Archaeal ribosomal protein L30e and a nanobody: reasoning through sequence changes

The target is the archaeal 50S ribosomal protein L30e.
Target sequence: MDEARALKVAVDTGKVIFGIRRTKMAANEKKARLLVVASNCPDVELKSFRGVKVHAFRGTNAELGAACGVPFSVSALAVLDPGESNILSL
Starting nanobody sequence: EVQLQESGGGLVQAGGSLRLSCAASGSLSDDYIMGWYRQAPGKQREVVAVIASGGNTKYVDSVKGRFTISRDNAKNTVYLQMNSLKPEDTAVYYCNVRELDVDGVNEWGKGTLVTVSS

The two are predicted to dock like this:
Amino acid sequence: MDEARALKVAVDTGKVIFGIRRTKMAANEKKARLLVVASNCPDVELKSFRGVKVHAFRGTNAELGAACGVPFSVSALAVLDPGESNILSL
Amino acid sequence: EVQLQESGGGLVQAGGSLRLSCAASGSLSDDYIMGWYRQAPGKQREVVAVIASGGNTKYVDSVKGRFTISRDNAKNTVYLQMNSLKPEDTAVYYCNVRELDVDGVNEWGKGTLVTVSS
């Protein structure tokens, strides 16, 4: 599965929340169905977060931001609604 | 509730220019991304240009140097200046606004057709 394409479709058709703080909030509120964490994410709690599936993105936060089509780097994101994507199969 | 109104599409000769406008009604949160996507027949919708509320922009490589996204914060309006247009730019152009908060909206315009003739 092409994780970059899955991310693009999830962002375009679903609900994706960007950023470490927002990702933690979504996960703690049990709204997140998947967390995606960049290789250089500084937050250790997210990398080992329990109760939600965590996917380690094989790229930097710059590459993760680019994959999502956003104009900023993304260290972590939460998928609340996969939309038409297969991102939950990662 | 946020509603988007697009304008500025149409038919133009290759090498020409168009300016798209998208106005958002209502109040936007402090954190959002707004901009333009396009979908050509038989292709997936792709990002063209977006601008974040903090001012950062992103363009797809095929339009860099030709298209410029800008915004008027007083009017909650983004513009896409499209110069040096090519037939491959032909697509339906969609405005999008995405509020970044958990309860934020993700709204799409109805699309405006841009046709570039050779």
């Amino acid at each position: 599965m092409d994780e970059a394409r899955a991310l693009k479709v999830a962002v375009d058709t679903g609900k994706v929340i960007f950023g470490i703080r927002r990702t933690k909030m979504a996960a703690n509120e049990k709204k997140a169905r998947l967390l995606v964490v960049a290789s250089n994410c500084p937050d250790v709690e997210l990398k080992s977060f329990r109760g939600v599936k965590v996917h380690a993105f094989r790229g930097t936060n710059a590459e993760l931001g680019a994959a999502c089509g956003v104009p900023f780097s993304v260290s972590a994101l939460a998928v609340l609604d996969p939309g038409e994507s297969n991102i939950l199969s990662l | 509730e946020v509603q988007l109104q697009e304008s500025g599409g149409g038919l133009v000769q290759a090498g020409g220019s168009l300016r798209l406008s998208c106005a958002a009604s209502g109040s936007l949160s402090d954190d959002y991304i707004m901009g333009w996507y396009r979908q050509a027949p038989g292709k997936q919708r792709e990002v063209v240009a977006v601008i974040a509320s903090g001012g950062n922009t992103k363009y797809v490589d095929s339009v860099k140097g030709r298209f410029t996204i800008s915004r008027d914060n007083a009017k909650n309006t983004v513009y896409l200046q499209m110069n040096s247009l090519k037939p491959e730019d032909t697509a339906v152009y969609y405005c999008n606004v995405r509020e970044l908060d958990v309860d934020g909206v993700n709204e799409w315009g109805k699309g405006t057709l841009v046709t570039v003739s050779s």

Residues are numbered sequentially along each chain, not by an antibody scheme. Everything here, structures and outcomes alike, is computed: a model judges predicted interfaces, and nothing has been measured.

The site on the target has two characters. One part is nonpolar, with Phe18, Val70, Pro71 and Phe72. The other is rich in positive charge, with Lys8, Lys15, Arg22 and Lys31. In the starting nanobody, CDR1 places Asp31 against target Arg22 and Ile33 against target Val70, Pro71 and Phe72. CDR2 covers target Gly69 to Phe72 through Val50, Ala52, Asn56 and Lys58. CDR3 supplies the rest, from Arg98 to Gly104.

The parent sequence is the best design so far. A trial's changes are carried forward only if the trial replaces it.

1. Problem: The parent sequence is the starting nanobody, and the change is Leu100Ile in CDR3. Leu100 packs against target Phe18 and Phe72, and its backbone hydrogen-bonds to target Arg22. Does a side chain of equal size serve as well? Solution: No; the variant is predicted to bind worse, and the parent stays. The model does not place Ile100 reliably, so its contacts are unknown. Since size and polarity barely change, the different branching is the likely suspect.

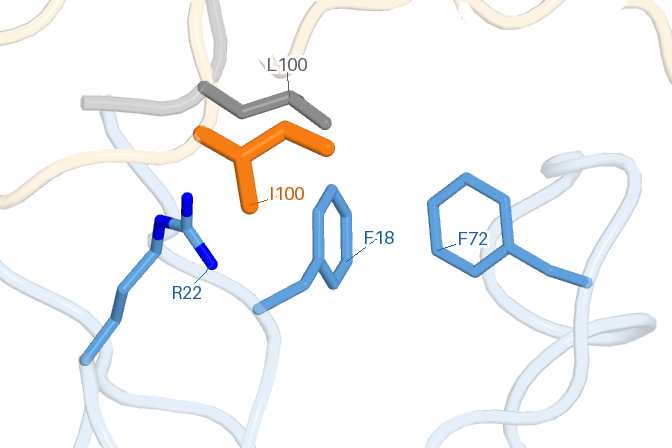
Close-up of Leu100Ile, with the old side chain in gray, the new one in orange and target Phe18, Arg22 and Phe72 in blue. Dashes in these pictures mark polar contacts in a single prediction; a bond that most other predictions lack is treated as absent in the text.

2. Problem: Two CDR3 changes come together, Leu100Val and Val102Asp. Leu100 has the contacts just described, while Val102 packs against target Lys31. What does the pair do? Solution: It is computed to be unfavorable, and the parent stays. Neither new residue has a dependable position. Val100 is smaller than leucine, which may leave the phenylalanines less well covered, but the pair cannot show which change matters.

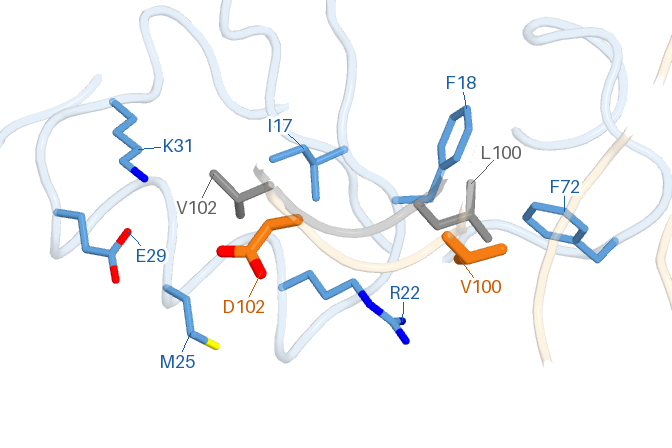
Close-up of Leu100Val and Val102Asp, with target residues including Phe18, Arg22, Lys31 and Phe72.

3. Problem: The change is Arg98Pro, at the start of CDR3. Arg98 packs on target Val11, and its side chain hydrogen-bonds to that residue's backbone. Can proline stand in? Solution: The variant is expected to be a weaker binder, and the parent stays. The new contacts cannot be read with confidence. Proline is short and uncharged, so it probably cannot replace arginine's long polar reach.

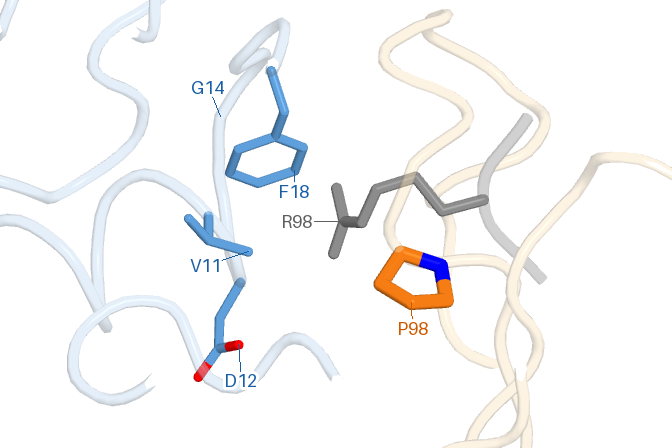
Close-up of Arg98Pro, laid onto the earlier design's pose, with target Val11, Asp12, Gly14 and Phe18.

4. Problem: Arg98Trp and Leu100Glu are made together. The first replaces the side chain that holds target Val11; the second replaces the one resting on target Phe18 and Phe72. How does the double variant fare? Solution: It is predicted to bind worse, so the parent is kept. The model gives no trustworthy placement for either residue. A charged glutamate is a poor match for two aromatic rings, which may contribute, though Trp98 could be equally to blame.

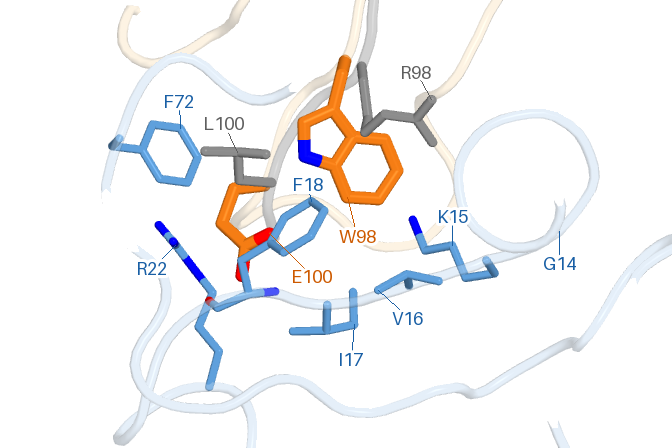
Close-up of Arg98Trp and Leu100Glu, laid onto the earlier design's pose, with target residues including Lys15, Phe18, Arg22 and Phe72.

5. Problem: The change is Leu100Ala, which trims the side chain facing target Phe18 and Phe72 to a single methyl group. Is the full leucine needed? Solution: It seems so: the change is predicted to weaken binding, and the parent stays. Ala100's own contacts are uncertain. The likely reason is lost nonpolar surface against the two phenylalanines.

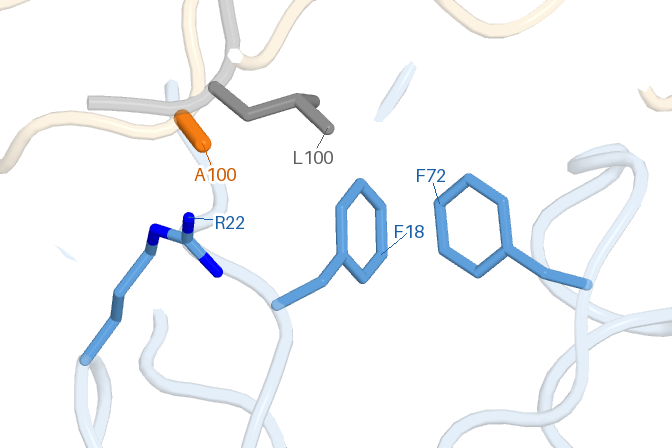
Close-up of Leu100Ala, with target Phe18, Arg22 and Phe72.

6. Problem: The change is Val102Ser, which puts a small polar residue where valine packs on target Lys31. What follows? Solution: Predicted binding is essentially unchanged, and the parent stays. Ser102 now rests against target Ile17 instead of Lys31, and elsewhere the binder's Gln44 gains a hydrogen bond to target Arg5. One contact is exchanged for another, which may be why little changes overall.

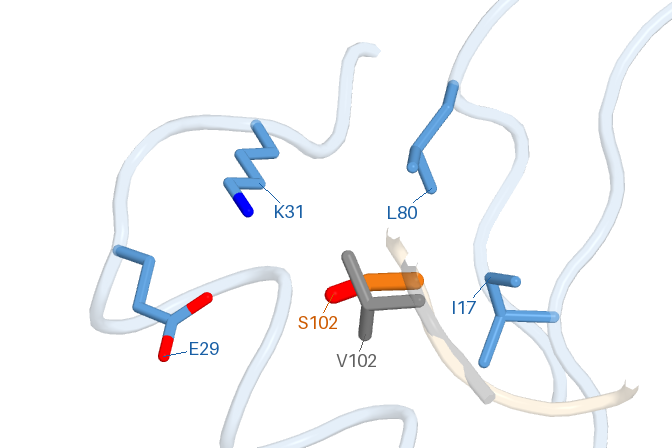
Close-up of Val102Ser, with target Ile17, Glu29, Lys31 and Leu80.

7. Problem: Two CDR1 changes are made at once, Asp31Trp and Ile33Asp. Asp31 forms a salt bridge with target Arg22; Ile33 packs on target Val70, Pro71 and Phe72. Can the loop take this exchange? Solution: The pair is expected to be a weaker binder, and the parent stays. Neither residue is placed with confidence. Charge is a plausible reason: Trp31 cannot form the salt bridge, and Asp33 brings a charge to a nonpolar patch. The two effects are not separated.

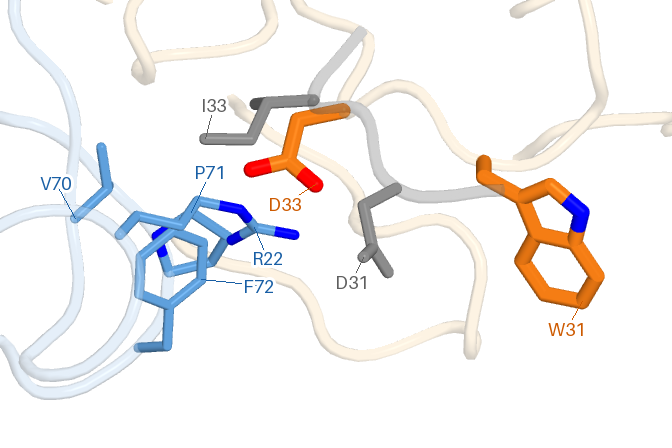
Close-up of Asp31Trp and Ile33Asp, laid onto the earlier design's pose, with target Arg22, Val70, Pro71 and Phe72.

8. Problem: Leu100Ile returns, now joined by Asp101Gln. Asp101 forms a salt bridge with target Arg22, beside Leu100's packing on the phenylalanines. What does the combination do? Solution: It is computed to be unfavorable, and the parent stays. The new contacts remain unclear. Neutral glutamine cannot form a salt bridge, but Leu100Ile alone already brought a predicted loss, so glutamine's share is unknown.

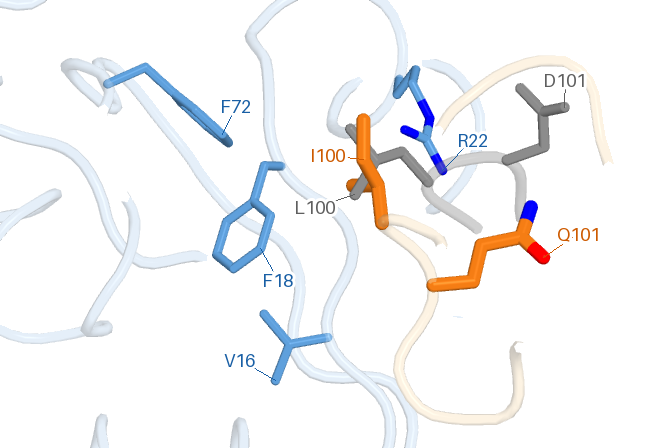
Close-up of Leu100Ile and Asp101Gln, with target Val16, Phe18, Arg22 and Phe72.

9. Problem: The change is Val102Ile, which adds one carbon to the side chain that packs on target Lys31. Does it matter? Solution: Yes; it is predicted to strengthen binding, and Ile102 enters the parent sequence. Ile102 packs on target Ile17, Met25 and Ala26, and its backbone hydrogen-bonds to target Lys15. Trp108 loses its contact with target Asp12. The larger nonpolar side chain probably suits this nonpolar pocket better.

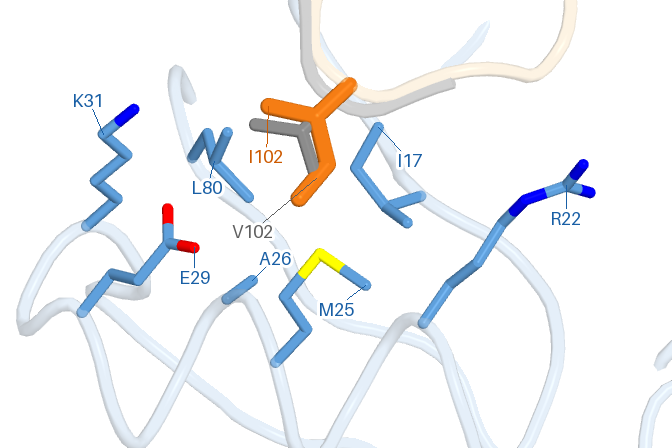
Close-up of Val102Ile, with target residues including Ile17, Met25, Ala26 and Lys31.

10. Problem: The change is Gly104Arg. Gly104 has no side chain, and its backbone hydrogen-bonds to target Lys15. Is there room for a long, charged residue? Solution: Apparently not: a large predicted loss follows, and the parent stays. Arg104 has no reliable placement. Its bulk probably disturbs the close backbone approach that glycine allows.

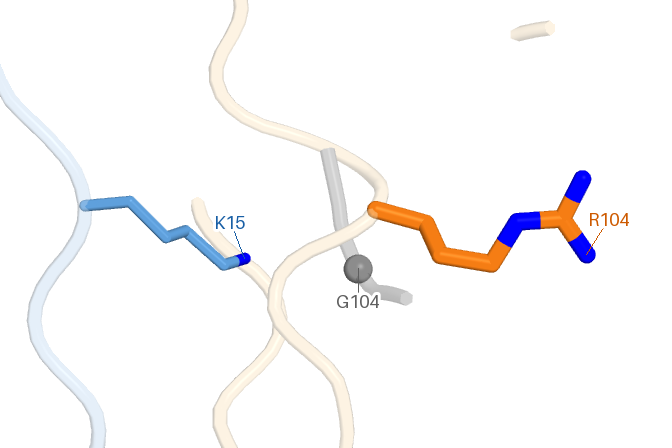
Close-up of Gly104Arg, laid onto the earlier design's pose, with target Lys15.

11. Problem: Thr57Ser in CDR2 is combined with Ile102Gly in CDR3. Thr57 only grazes target Pro71, whereas Ile102 packs on target Ile17, Met25 and Ala26. What happens? Solution: The pair is expected to be a much weaker binder, and the parent stays. The model settles on no clear position for either residue. Glycine removes the whole nonpolar side chain at 102, a likely cause, although Ser57 is not ruled out.

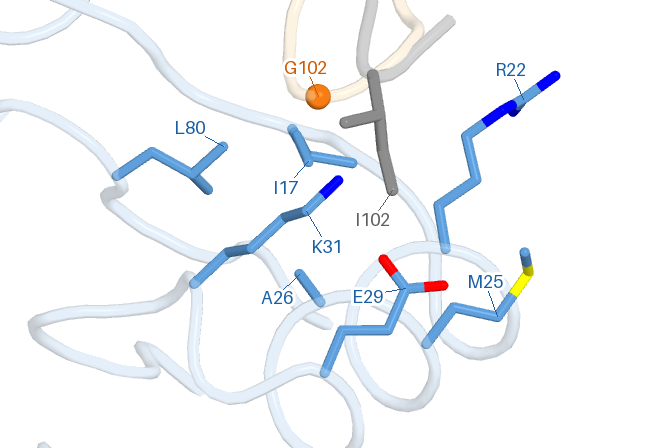
Close-up of Ile102Gly, with target residues including Ile17, Met25, Ala26 and Lys31.

12. Problem: Thr57Ile and Gly104Leu are tried together. Thr57 makes slight contact with target Pro71; Gly104 offers its backbone to target Lys15. Does more nonpolar surface help? Solution: It is predicted to bind far worse, and the parent stays. The contacts of both new residues are uncertain. Leucine's bulk at 104 is the likelier problem, but the pair does not prove it.

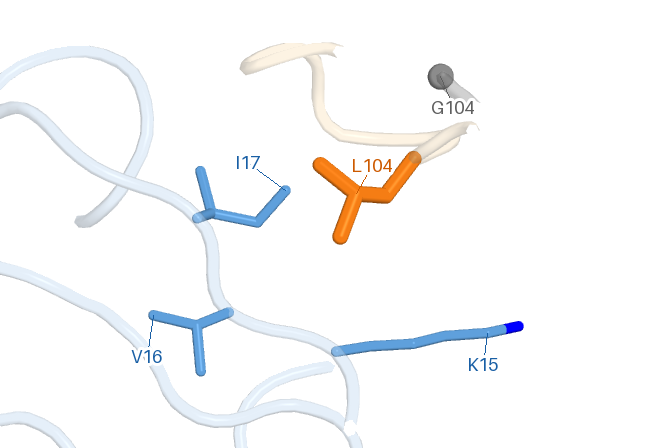
Close-up of Gly104Leu, with target Lys15, Val16 and Ile17.

13. Problem: Leu100Phe and Ile102Glu are made together. Leu100 packs on target Phe18 and Phe72, Ile102 on target Ile17, Met25 and Ala26. Can an aromatic ring and a charge replace them? Solution: The pair is computed to be strongly unfavorable, and the parent stays. Neither side chain is positioned dependably. A charge among nonpolar neighbors at 102 is one plausible cause; Phe100's part is unresolved.

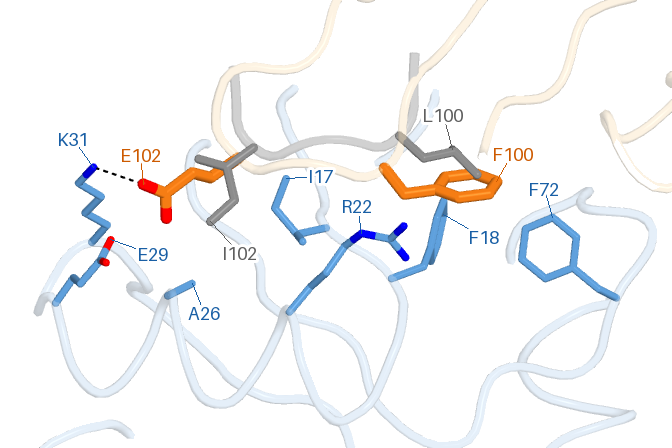
Close-up of Leu100Phe and Ile102Glu, with target residues including Ile17, Phe18, Ala26 and Phe72.

14. Problem: The change is Ala52Ser in CDR2, where alanine lightly touches target Pro71 and Phe72. Does a hydroxyl group alter anything? Solution: Hardly; predicted binding stays about level, and the parent is kept. Ser52 keeps only a light touch on target Pro71. The two residues are similarly small and the contact is slight, which fits the flat result.

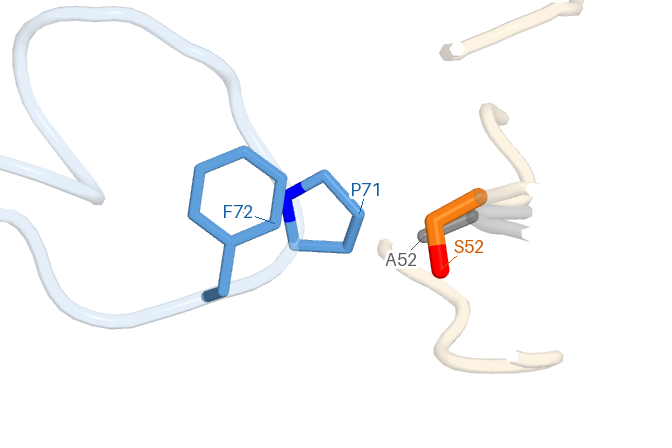
Close-up of Ala52Ser, with target Pro71 and Phe72.

15. Problem: The change is Lys58Arg in CDR2. Lys58 packs along target Gly69, Val70 and Pro71, and the change keeps the positive charge. Is arginine any different? Solution: It is expected to be a stronger binder, and Arg58 joins the parent sequence. Arg58 packs on the same three target residues, so the listed contacts do not explain the gain.

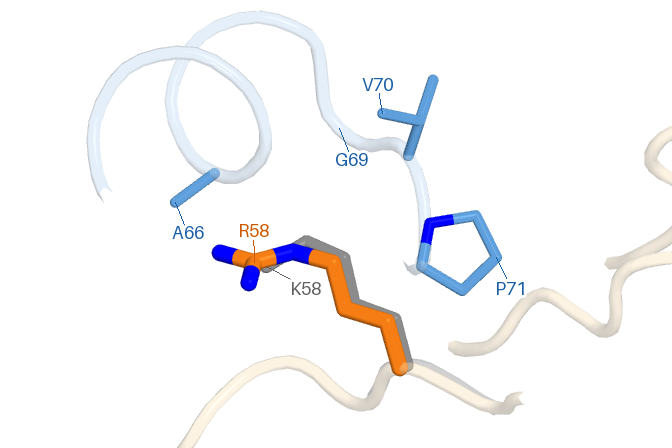
Close-up of Lys58Arg, with target Ala66, Gly69, Val70 and Pro71.

16. Problem: Ala52Ser reappears, this time with Arg98Phe. Ala52 packs on target Phe72; Arg98 packs on target Val11 and hydrogen-bonds to its backbone. How does the pair do? Solution: A large predicted loss results, and the parent stays. The new contacts are not resolved. Ala52Ser alone changed little, so suspicion falls on Phe98, which has neither charge nor hydrogen-bonding side chain.

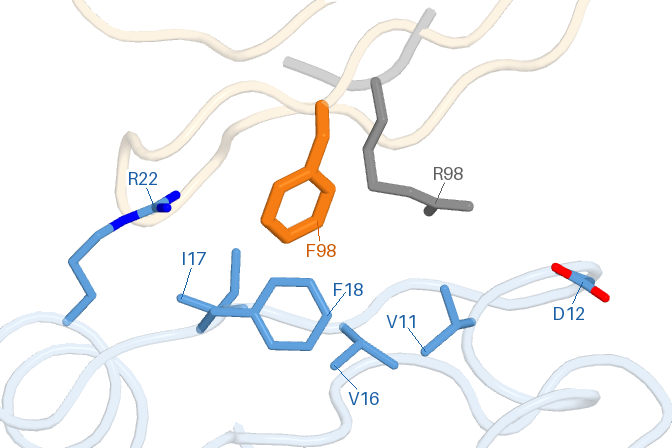
Close-up of Arg98Phe, with target residues including Val11, Asp12, Phe18 and Arg22.

17. Problem: Asn56Asp and Glu99Asp are made together. Asn56 packs on target Pro71, while Glu99 has no steady contact with the target. What is the effect? Solution: The pair is predicted to bind far worse, and the parent stays. Neither aspartate is placed clearly. The known contacts do not account for so large a drop, nor say which change causes it.

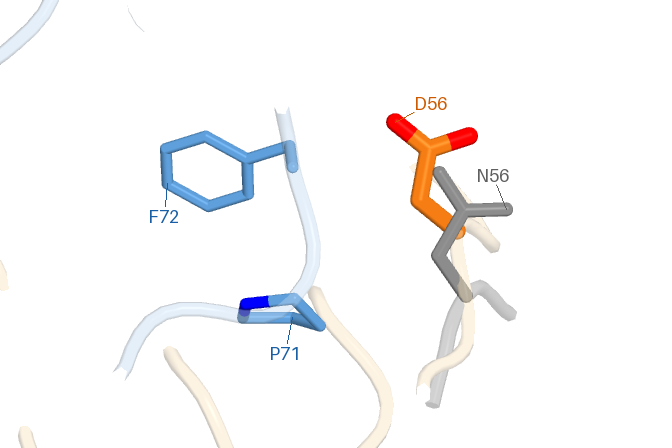
Close-up of Asn56Asp, with target Pro71 and Phe72.

18. Problem: Asn56Ser is paired with Arg98Lys. Asn56 packs on target Pro71; Arg98 packs on target Val11 and bonds to its backbone. Does the pair help or hurt? Solution: It is predicted to strengthen binding, and both changes enter the parent sequence. Ser56 still packs on target Pro71 and adds a side-chain hydrogen bond to its backbone. Lys98 keeps the packing on target Val11 but not the hydrogen bond. Trp108 regains contact with target Asp12, while Ile102 loses its backbone bond to target Lys15. The new Ser56 bond may help, but the pair leaves the credit shared.

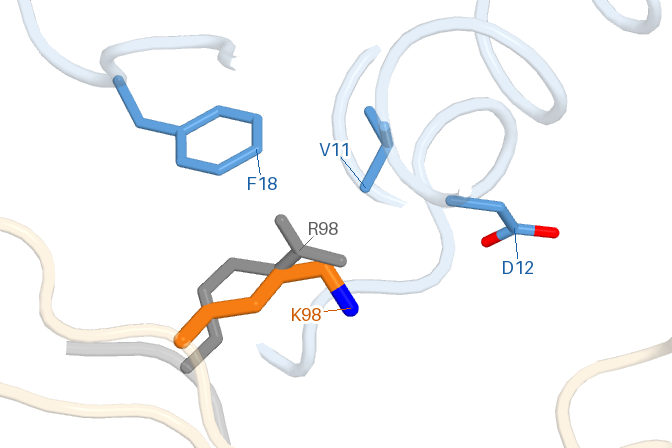
Close-up of Arg98Lys, with target Val11, Asp12 and Phe18.

19. Problem: The change is Gly104Val, a modest branched side chain where glycine's backbone hydrogen-bonds to target Lys15. Is a smaller addition tolerated? Solution: No; it is computed to be strongly unfavorable, and the parent stays. Val104 does pack on target Lys15 and Ile17, but the backbone bonds to Lys15 from positions 104 and 101 both disappear. The added packing probably does not repay that loss.

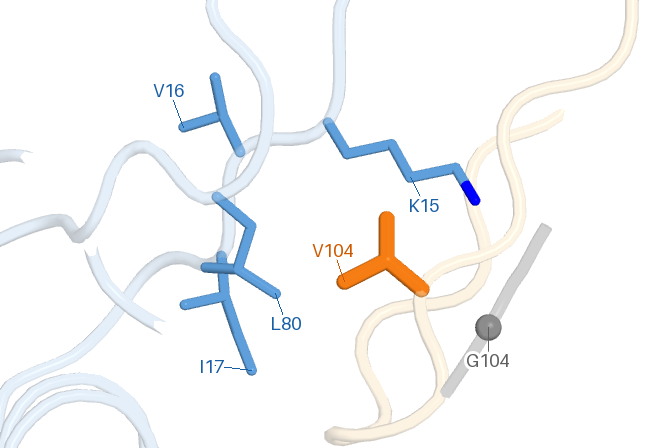
Close-up of Gly104Val, with target Lys15, Val16, Ile17 and Leu80.

The best design overall is the one from trial 18. It carries Asn56Ser, Lys58Arg, Arg98Lys and Val102Ile, and is predicted to bind far better than the starting nanobody, with moderate confidence in its interface.
Final nanobody sequence: EVQLQESGGGLVQAGGSLRLSCAASGSLSDDYIMGWYRQAPGKQREVVAVIASGGSTRYVDSVKGRFTISRDNAKNTVYLQMNSLKPEDTAVYYCNVKELDIDGVNEWGKGTLVTVSS

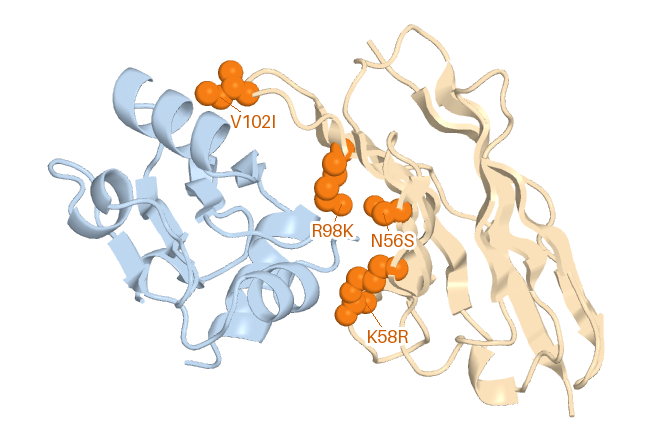
The whole final complex, with the target in pale blue, the binder in pale orange and the side chains that differ from the start as orange spheres.

What this target wants from a binder, as far as the predictions show, is a CDR3 that fits closely. At 100 they favor leucine against target Phe18 and Phe72: isoleucine and alanine each lose alone, and valine, glutamate and phenylalanine appear only in losing pairs. At 102 they favor a nonpolar side chain large enough to reach target Ile17, Met25 and Ala26. Isoleucine beats valine, serine merely matches valine, and glycine, aspartate and glutamate occur only in losing pairs. At 104 they favor glycine, whose backbone meets target Lys15; valine and arginine lose badly alone, as does leucine in a pair.

At 98, a long, positively charged side chain looks best. Proline loses alone, tryptophan and phenylalanine lose in pairs, and lysine succeeds alongside Ser56. In CDR2, arginine at 58 is favored over lysine, small residues suit 52, and serine at 56 is promising but untested alone. Keeping Asp31 and Asp101 opposite target Arg22, and nonpolar Ile33 against target Val70 to Phe72, is sensible, though those positions were changed only in pairs. The predictions advise against bulk at 104, charge at 102 and any casual replacement of Leu100.